The site addressed here, on a Microbacteriaceae DNA polymerase (possibly a single domain of it), poses a problem of mixed chemistry. Charged target side chains such as R18, E26, D41 and E72 surround a largely nonpolar stretch, Y20 to L23, where a helix runs into a loop. A binder has to cover that stretch without leaving nearby polar groups buried and unpaired. All structures and changes in binding described here were computed, and none was measured.

Target sequence: MSDEAKSMNESSQELEHRIYAVLGREVKLSSPRSVAEALVDQAGLPLTVRGKRGYRVDSATLEQLQAEHPHEVLDLVLRWRKAKNAERRHSAAPARTVLREAIDYEEIAEIMGVKAQTVRVYAVRDPDFPPVTAMVGRTPLRSRRAVERYLKLREARQGSSGGRPPRPVNAD

Starting nanobody: QVQLQESGGGLVQAGGSLRLSCAASGNTFSIGAMGWYRQAPGKEREFVAGIFKPYTSYADSVKGRFTISRDNAKNTVYLQMNSLKPEDTAVYYCAANLQGGIKMYWGQGTQVTVSS

The predicted pose of the binder on its target:
């Protein structure tokens, strides 16, 4: 059985095990805090870019760190993330035909390409921002379709369409 | 404190095999991962293979040719190197860390030379 394409791509589980072998401990790779602690404590890497809750370990930060301080574990973590994303996309192919219609601030932020805090500001300040359509516990949810329409309207308002767009109602 | 002593290096023709050994001594109770790194002249030290049972990892350049194993009772790690190539020529260093610790311990290195 020829599996050249499979032999070129390691599963996320295989990559996890390789990371454990290099670090000498098991690490919850889905936890940015756990990854940051392991990179400092076990790999001795000089993390310097900080976010709100400690050192940033996003893929761009790790790519920059790998360029300055090459380490096998950095390559493995980056490969693990690529494998994990590919596995999510593959397993989500049927789920993508049935998109979540009720979405929270984090999902809205992803769609709009902004931080969740920015979405919260829009929810308060922009009268055109989609209304809450459901609550799950204390978490407000909004319609995905409404958010997508809002994003199109927002892009059209960028002032490049032949004159000044109207100001939002609450922009007094 | 942990001391690491490598052995088994030498000169071998391309396609040949060597087996490296690394014995750990001293305060070995807390050893976590053990592994091998190598450094060719004018190049940075690079990872070769690591073991933290039951887990292993190999650099892509040696996967399928090299095998790491560990005898926990002897605190000794082995690197079986098969199908050796001239680009495998380097000083090979044994390394270990302590479980939960930051410090890496290193051996003095053993020369492996693969002639064409």
């Amino acid at each position: 059985m020829s599996d050249e394409a499979k032999s070129m791509n390691e599963s996320s589980q295989e990559l996890e095990h390789r990371i454990y072998a290099v670090l000498g401990r098991e690490v919850k790779l889905s936890s940015p805090r756990s990854v940051a602690e392991a990179l400092v404590d076990q790999a001795g890497l000089p993390l310097t870019v900080r976010g709100k809750r400690g050192y940033r370990v996003d893929s761009a930060t790790l790519e920059q760190l790998q360029a300055e301080h090459p380490h096998e574990v950095l390559d493995l973590v980056l490969r693990w993330r690529k494998a994990k994303n590919a596995e999510r996309r593959h397993s989500a192919a049927p789920a993508r035909t049935v998109l979540r219609e009720a979405i929270d601030y984090e999902e809205i932020a992803e769609i709009m390409g902004v931080k969740a805090q920015t979405v919260r500001v829009y929810a308060v300040r922009d009268p055109d921002f989609p209304p809450v359509t459901a609550m799950v516990g204390r978490t407000p949810l909004r319609s995905r379709r409404a958010v997508e329409r809002y994003l199109k309207l927002r892009e059209a308002r960028q002032g490049s369409s032949g004159g000044r767009p109207p100001r939002p109602v609450n922009a007094d | 404190q942990v001391q690491l002593q490598e052995s088994g290096g030498g000169l071998v023709q391309a396609g040949g095999s060597l087996r490296l050994s690394c014995a750990a001594s001293g305060n070995t109770f807390s050893i976590g991962a053990m592994g091998w790194y190598r450094q060719a002249p004018g190049k940075e030290r690079e990872f070769v293979a690591g073991i933290f049972k039951p887990y292993t990892s190999y650099a892509d350049s040696v996967k399928g040719r090299f095998t790491i194993s560990r005898d926990n009772a002897k605190n000794t790690v082995y690197l079986q190197m098969n199908s050796l190539k001239p680009e495998d020529t380097a000083v090979y260093y044994c390394a270990a860390n302590l479980q939960g610790g930051i410090k890496m311990y290193w051996g003095q290195g053993t020369q492996v030379t693969v002639s064409s």

Residues are numbered sequentially along each chain, not by an antibody scheme. In the starting model, the binder's CDR2 residues F52 and Y55 lay against target Y20 and A21, while S57 and the backbone of Y58 hydrogen-bonded to target R18. In the framework, F47 rested on target V22 and E72, D60 formed salt bridges with target R18 and R79, and K63 paired with target E10. From CDR3, N97 bonded to the backbone of target L23, and I102 packed against target D41. Each mutant was built from the best design so far and compared with it.

The first mutant, A33→V in CDR1, was predicted to bind much worse. Alanine had only grazed target A21, V22 and G24, and with valine the complex could not be placed reliably. Valine branches right next to the backbone, and there may be no room for that shape so close to the target's main chain.

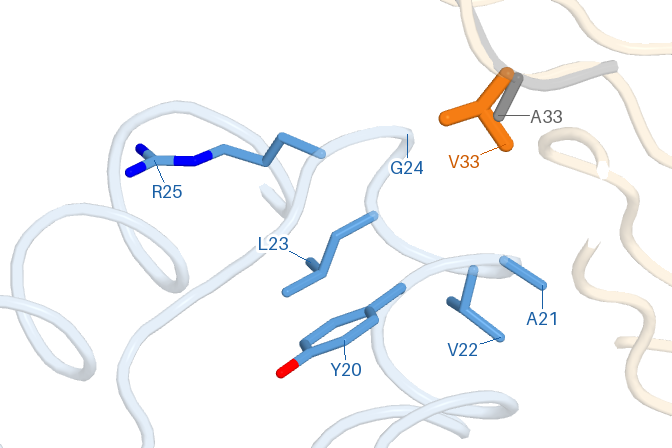
A33→V laid onto the earlier pose near target A21, V22 and G24, with the old side chain gray, the new one orange and target residues blue. Only one of the repeated predictions is pictured each time, with dashes for its possible hydrogen bonds; the description keeps to bonds found in a majority of the models.

A33→T together with F52→W was computed to be strongly unfavorable. No dependable pose remained to show what became of F52's packing on target Y20, A21, G24 and R25. Threonine shares valine's branched shape, which made it a suspect, but this mutant could not separate its effect from that of the larger ring.

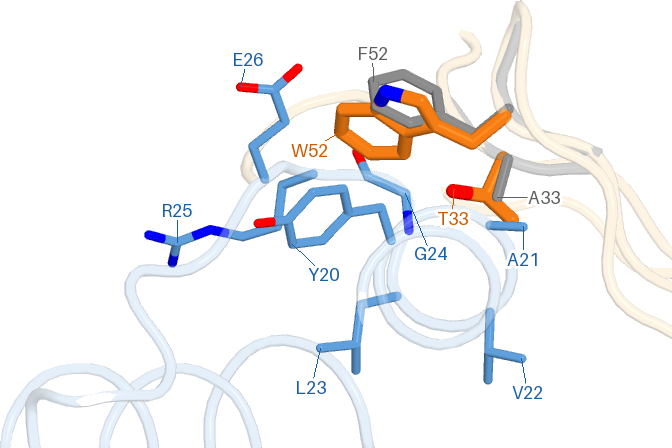
A33→T and F52→W laid onto the earlier pose beside target Y20 to E26.

Combining Y55→V with G101→R in CDR3 was expected to hurt badly. Y55 had covered target H17, Y20, A21 and E26 and hydrogen-bonded to E26, whereas G101 had only skimmed target D41 and Q42. Valine offers neither tyrosine's reach nor its hydroxyl, and arginine adds bulk where there was none. The binding mode became uncertain, and either edit could have been responsible.

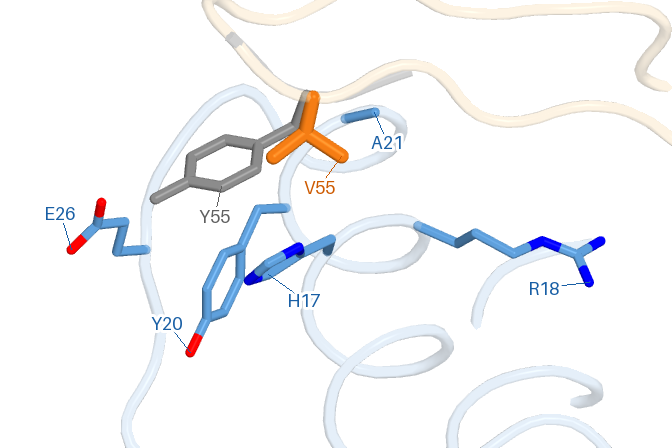
Y55→V laid onto the earlier pose near target H17, Y20, A21 and E26.

Y55→E with S57→A was predicted to be highly deleterious, and again yielded no trustworthy complex. Glutamate would bring a negative charge toward target E26 in place of a hydrogen-bond donor. Alanine lacks the hydroxyl through which S57 had bonded to target R18, so both edits plausibly removed a polar pairing.

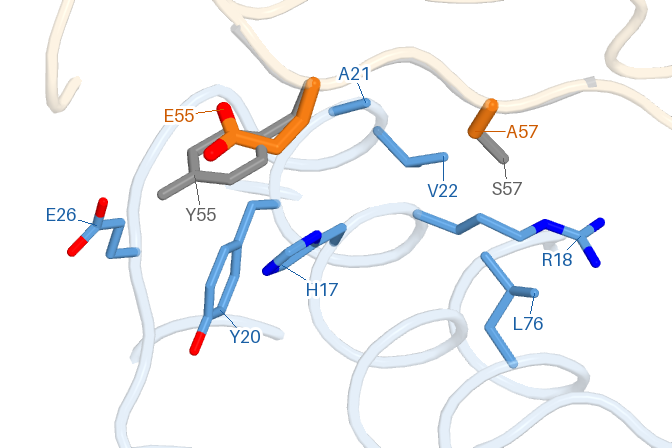
Y55→E and S57→A laid onto the earlier pose near target H17, R18, Y20 and E26.

The CDR2 pair F52→V and T56→Q was also predicted to bind far worse. T56 had made only marginal contact with target H17, R18 and A21, while F52 had spread across the end of the helix. Valine probably could not cover that surface, although without a settled pose the glutamine could not be cleared of blame.

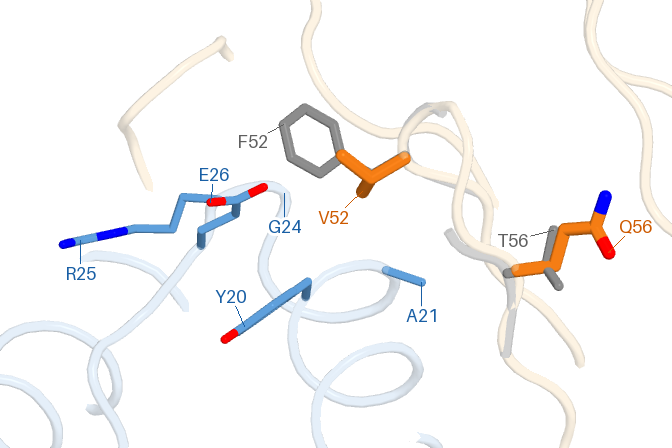
F52→V and T56→Q laid onto the earlier pose, with target Y20, A21, G24, R25 and E26.

G50→T, in CDR2, was predicted to be beneficial. Glycine had hardly reached target A21, but threonine hydrogen-bonded to that residue's backbone and packed against target V22. Carbonyls at the end of a helix often lack partners, and a short side chain with a hydroxyl and a methyl can satisfy one while filling the adjacent space. This apparently outweighed the loss of F52's contact with target Y20, and the mutant became the best design so far.

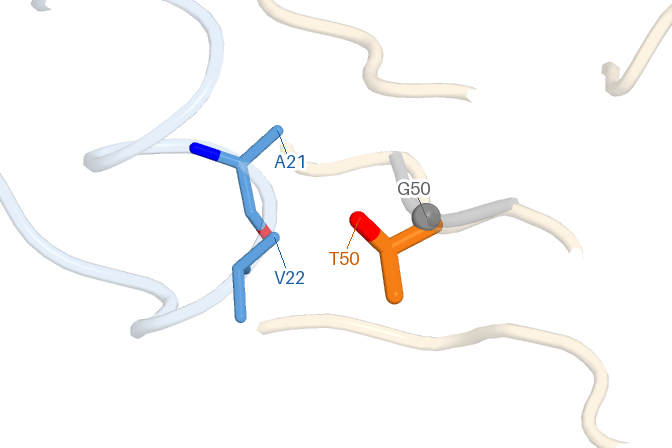
G50→T with target A21 and V22.

Reverting T50→G while introducing F52→Y was computed to be very unfavorable. The reversion gave up the new contacts with target A21 and V22, but the starting design had docked with glycine there. The failure to find a credible pose therefore pointed to tyrosine, whose added hydroxyl may fit poorly where F52 met target A21, G24 and R25.

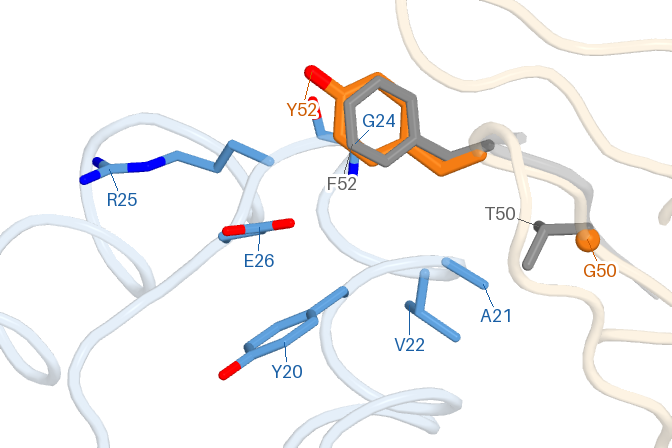
T50→G and F52→Y laid onto the earlier pose near target A21, V22, G24 and R25.

The same reversion, T50→G, paired with S57→A was expected to hurt severely. This mutant lacked the hydroxyls that had bonded to target A21 and R18, and its placement was unreliable. Because it differed from the starting design only at position 57, it suggested that the serine's bond to R18 helps to hold the binder in place.

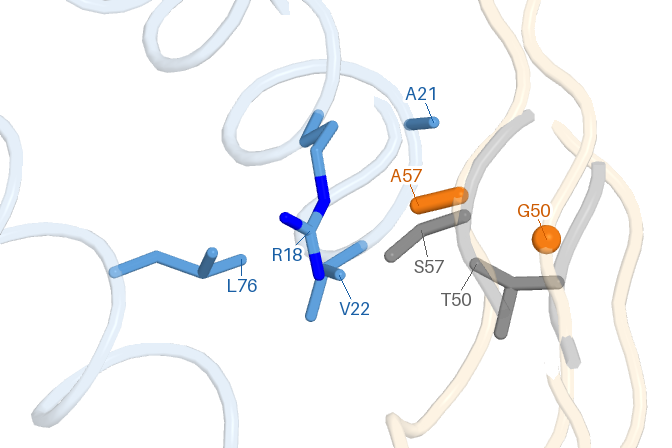
T50→G and S57→A with target R18, A21, V22 and L76.

F52→Q with Y58→W was predicted to bind much worse, leaving no well-defined complex. Glutamine replaced a flat ring against target A21, G24 and R25 with a flexible polar chain. Y58 had bonded to target R18 through its backbone, which tryptophan could in principle still do, so position 52 was the likelier cause, though this was not isolated.

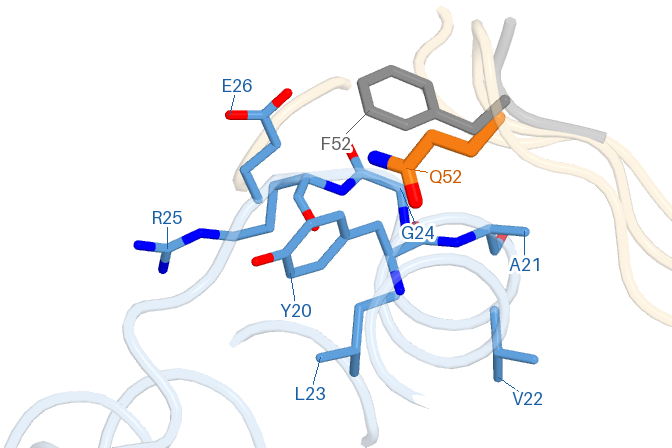
F52→Q laid onto the earlier pose beside target Y20 to E26.

A33→Q combined with Y55→I was predicted to be strongly deleterious. Glutamine is long for a position where alanine already brushed target A21, V22 and G24. Isoleucine keeps some of Y55's hydrophobicity but cannot hydrogen-bond to target E26. The prediction did not settle on an arrangement that could distinguish these explanations.

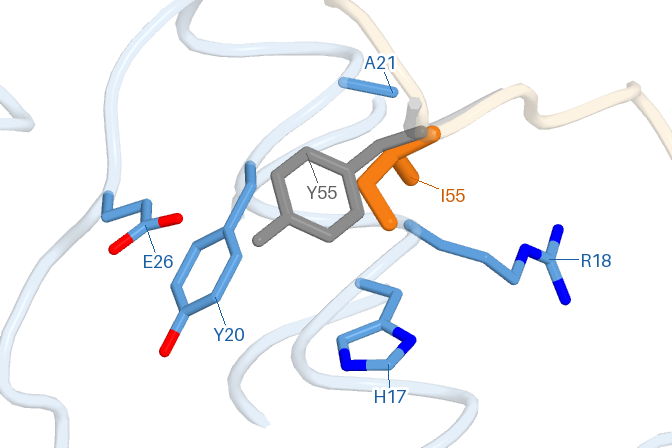
Y55→I laid onto the earlier pose near target H17, Y20, A21 and E26.

G32→L in CDR1 with G101→R was computed to be markedly unfavorable. The glycines had made only glancing contact, G32 with target G24 and G101 with target D41 and Q42, so lost contacts did not explain why the pose became doubtful. Large side chains may have crowded the interface or altered the shape of the loops.

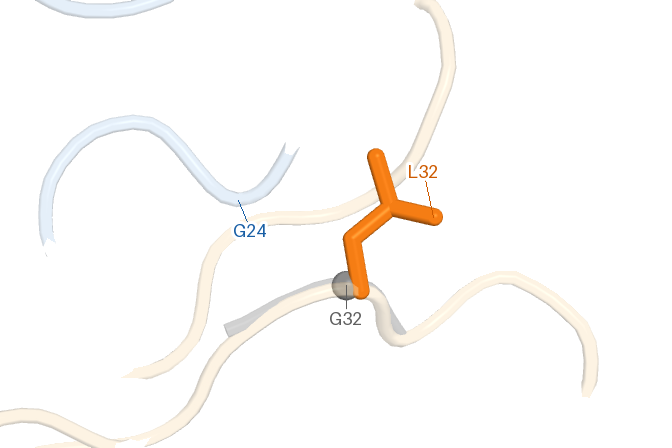
G32→L laid onto the earlier pose near target G24.

A33→N with I102→R was predicted to bind better. Where alanine had scarcely made contact, asparagine hydrogen-bonded to the backbone of target A21 and V22 and packed on G24. Its amide may suit the helix end because it donates hydrogen bonds without the early branch of valine and threonine or the length of glutamine. R102 kept the main-chain bond that I102 had by then made with target D41, traded packing on D41 for Q42, and added a bond to the backbone of target V40. Binder N97 lost its bond to target L23. The gain could not be divided between the edits, and both were carried forward.

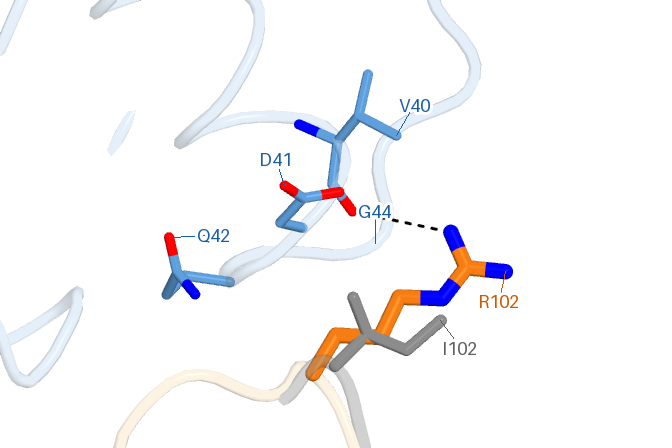
I102→R with target V40, D41, Q42 and G44.

S57→F with G100→F was expected to hurt greatly. F57 packed against target R18, V22, E72 and L76, but the serine's hydrogen bond to R18 disappeared. So did the backbone bond from binder Y58 to R18 and the salt bridges from binder D60 to target R18 and R79. G100 had lightly touched target Q42, and F100 found no consistent partner. The added nonpolar contact appeared to be a poor exchange for the polar network around R18.

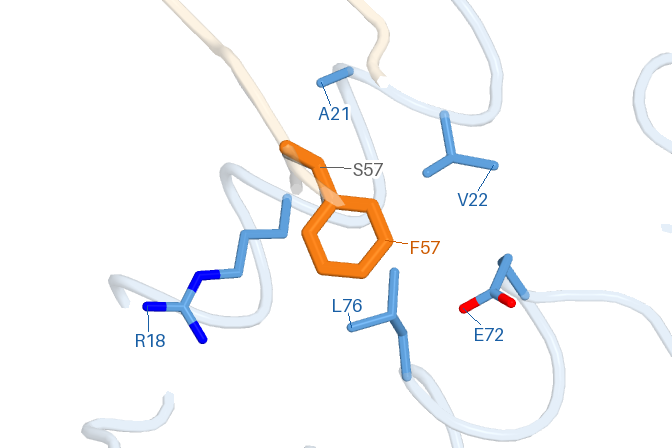
S57→F with target R18, V22, E72 and L76.

Y55→E on its own was predicted to bind far worse, with no convincing pose. It showed that this edit was damaging even with S57 intact. Losing the ring against target H17, Y20 and A21 and placing a carboxylate near target E26 probably both contributed.

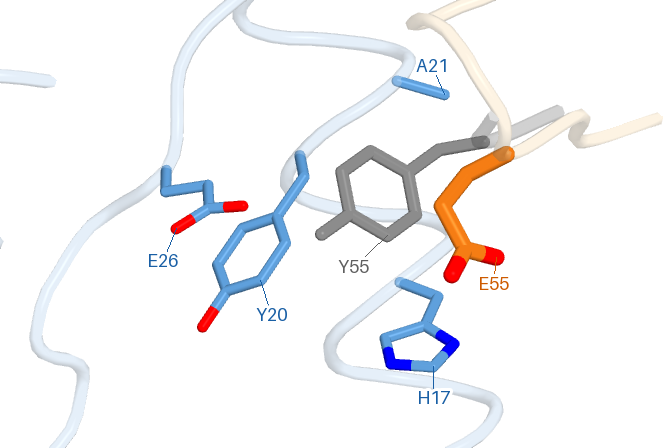
Y55→E laid onto the earlier pose near target H17, Y20, A21 and E26.

F52→Y with R102→N was predicted to be severely deleterious. Asparagine is probably too short to reproduce R102's bond to the backbone of target V40 and its packing on Q42. As before, tyrosine in place of the ring against target A21, G24 and R25 was accompanied by an unresolved binding mode, although here the edits were confounded.

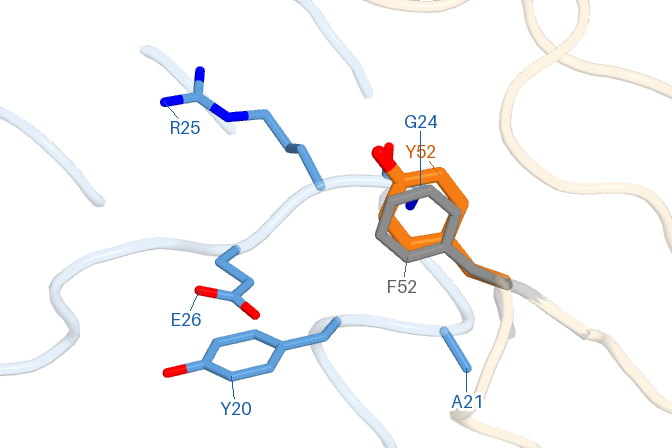
F52→Y laid onto the earlier pose near target A21, G24 and R25.

F52→W with N97→R was computed to be favorable. Tryptophan retained the packing on target A21, G24 and R25 and extended it to Y20 and E26. N97 had been left just brushing target V22, whereas arginine bonded to the backbone of V22 and L23 and packed on L23. Elsewhere, binder Q99 gained a bond to the backbone of target G24, and the backbone of binder G100 gained one to target Q42. Y55 no longer packed on target E26, and R102 lost its main-chain bond with target D41. Neither edit could be credited alone, but tryptophan was evidently compatible with this background, so its earlier failure may have been due to A33→T or to the different neighbors. Both edits were kept.

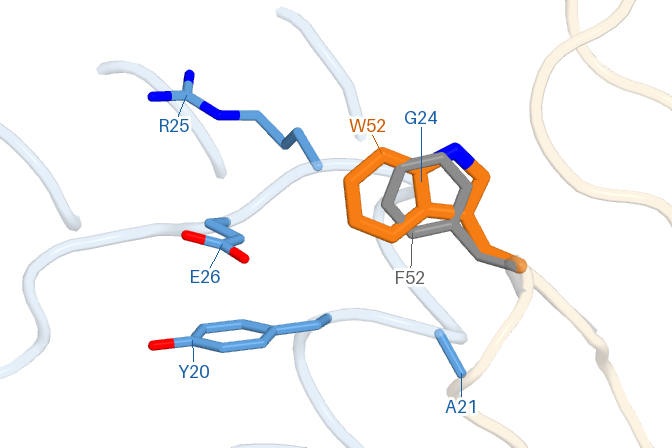
F52→W with target Y20, A21, G24, R25 and E26.

This mutant was the best design overall, carrying A33→N, G50→T, F52→W, N97→R and I102→R. It was predicted to bind far better than the starting nanobody, and its interface was modelled with confidence.

Final nanobody: QVQLQESGGGLVQAGGSLRLSCAASGNTFSIGNMGWYRQAPGKEREFVATIWKPYTSYADSVKGRFTISRDNAKNTVYLQMNSLKPEDTAVYYCAARLQGGRKMYWGQGTQVTVSS

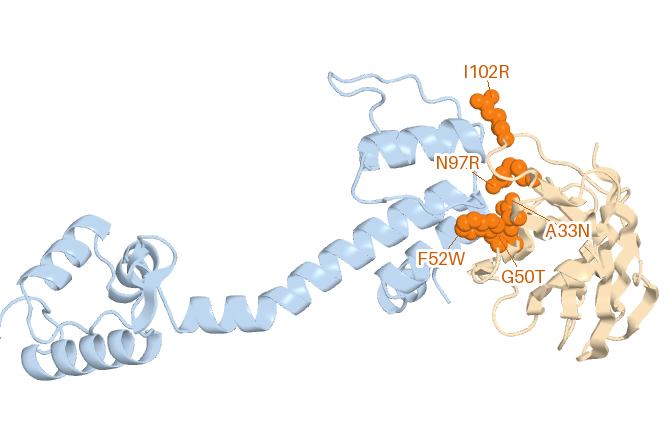
The final complex, with the target pale blue, the binder pale orange and side chains that differ from the start shown as orange spheres.

For this target, the predictions favored hydrogen-bond donors directed at the exposed backbone from A21 to G24. The binder supplied them through short side chains at N33 and T50 and longer ones at R97 and Q99, while R102 similarly reached the backbone of target V40. Only G50→T was shown to help on its own. The predictions also favored a broad ring, phenylalanine or tryptophan, at binder position 52, and tyrosine at 55 to cover target H17, Y20 and A21 and bond to E26. Around target R18 they favored keeping the small, polar S57, the Y58 backbone bond and the acidic D60. Framework Y37 and F47 met target E72, and K63 paired with target E10, although these positions were never varied.

The predictions disfavored valine at binder position 33, tyrosine at 52, glutamate at 55 and alanine at 57. On evidence from paired edits only, they also argued against threonine or glutamine at 33, valine or glutamine at 52, aliphatic residues at 55, a bulky ring at 57, asparagine at 102, and large side chains in place of G32, G100 or G101.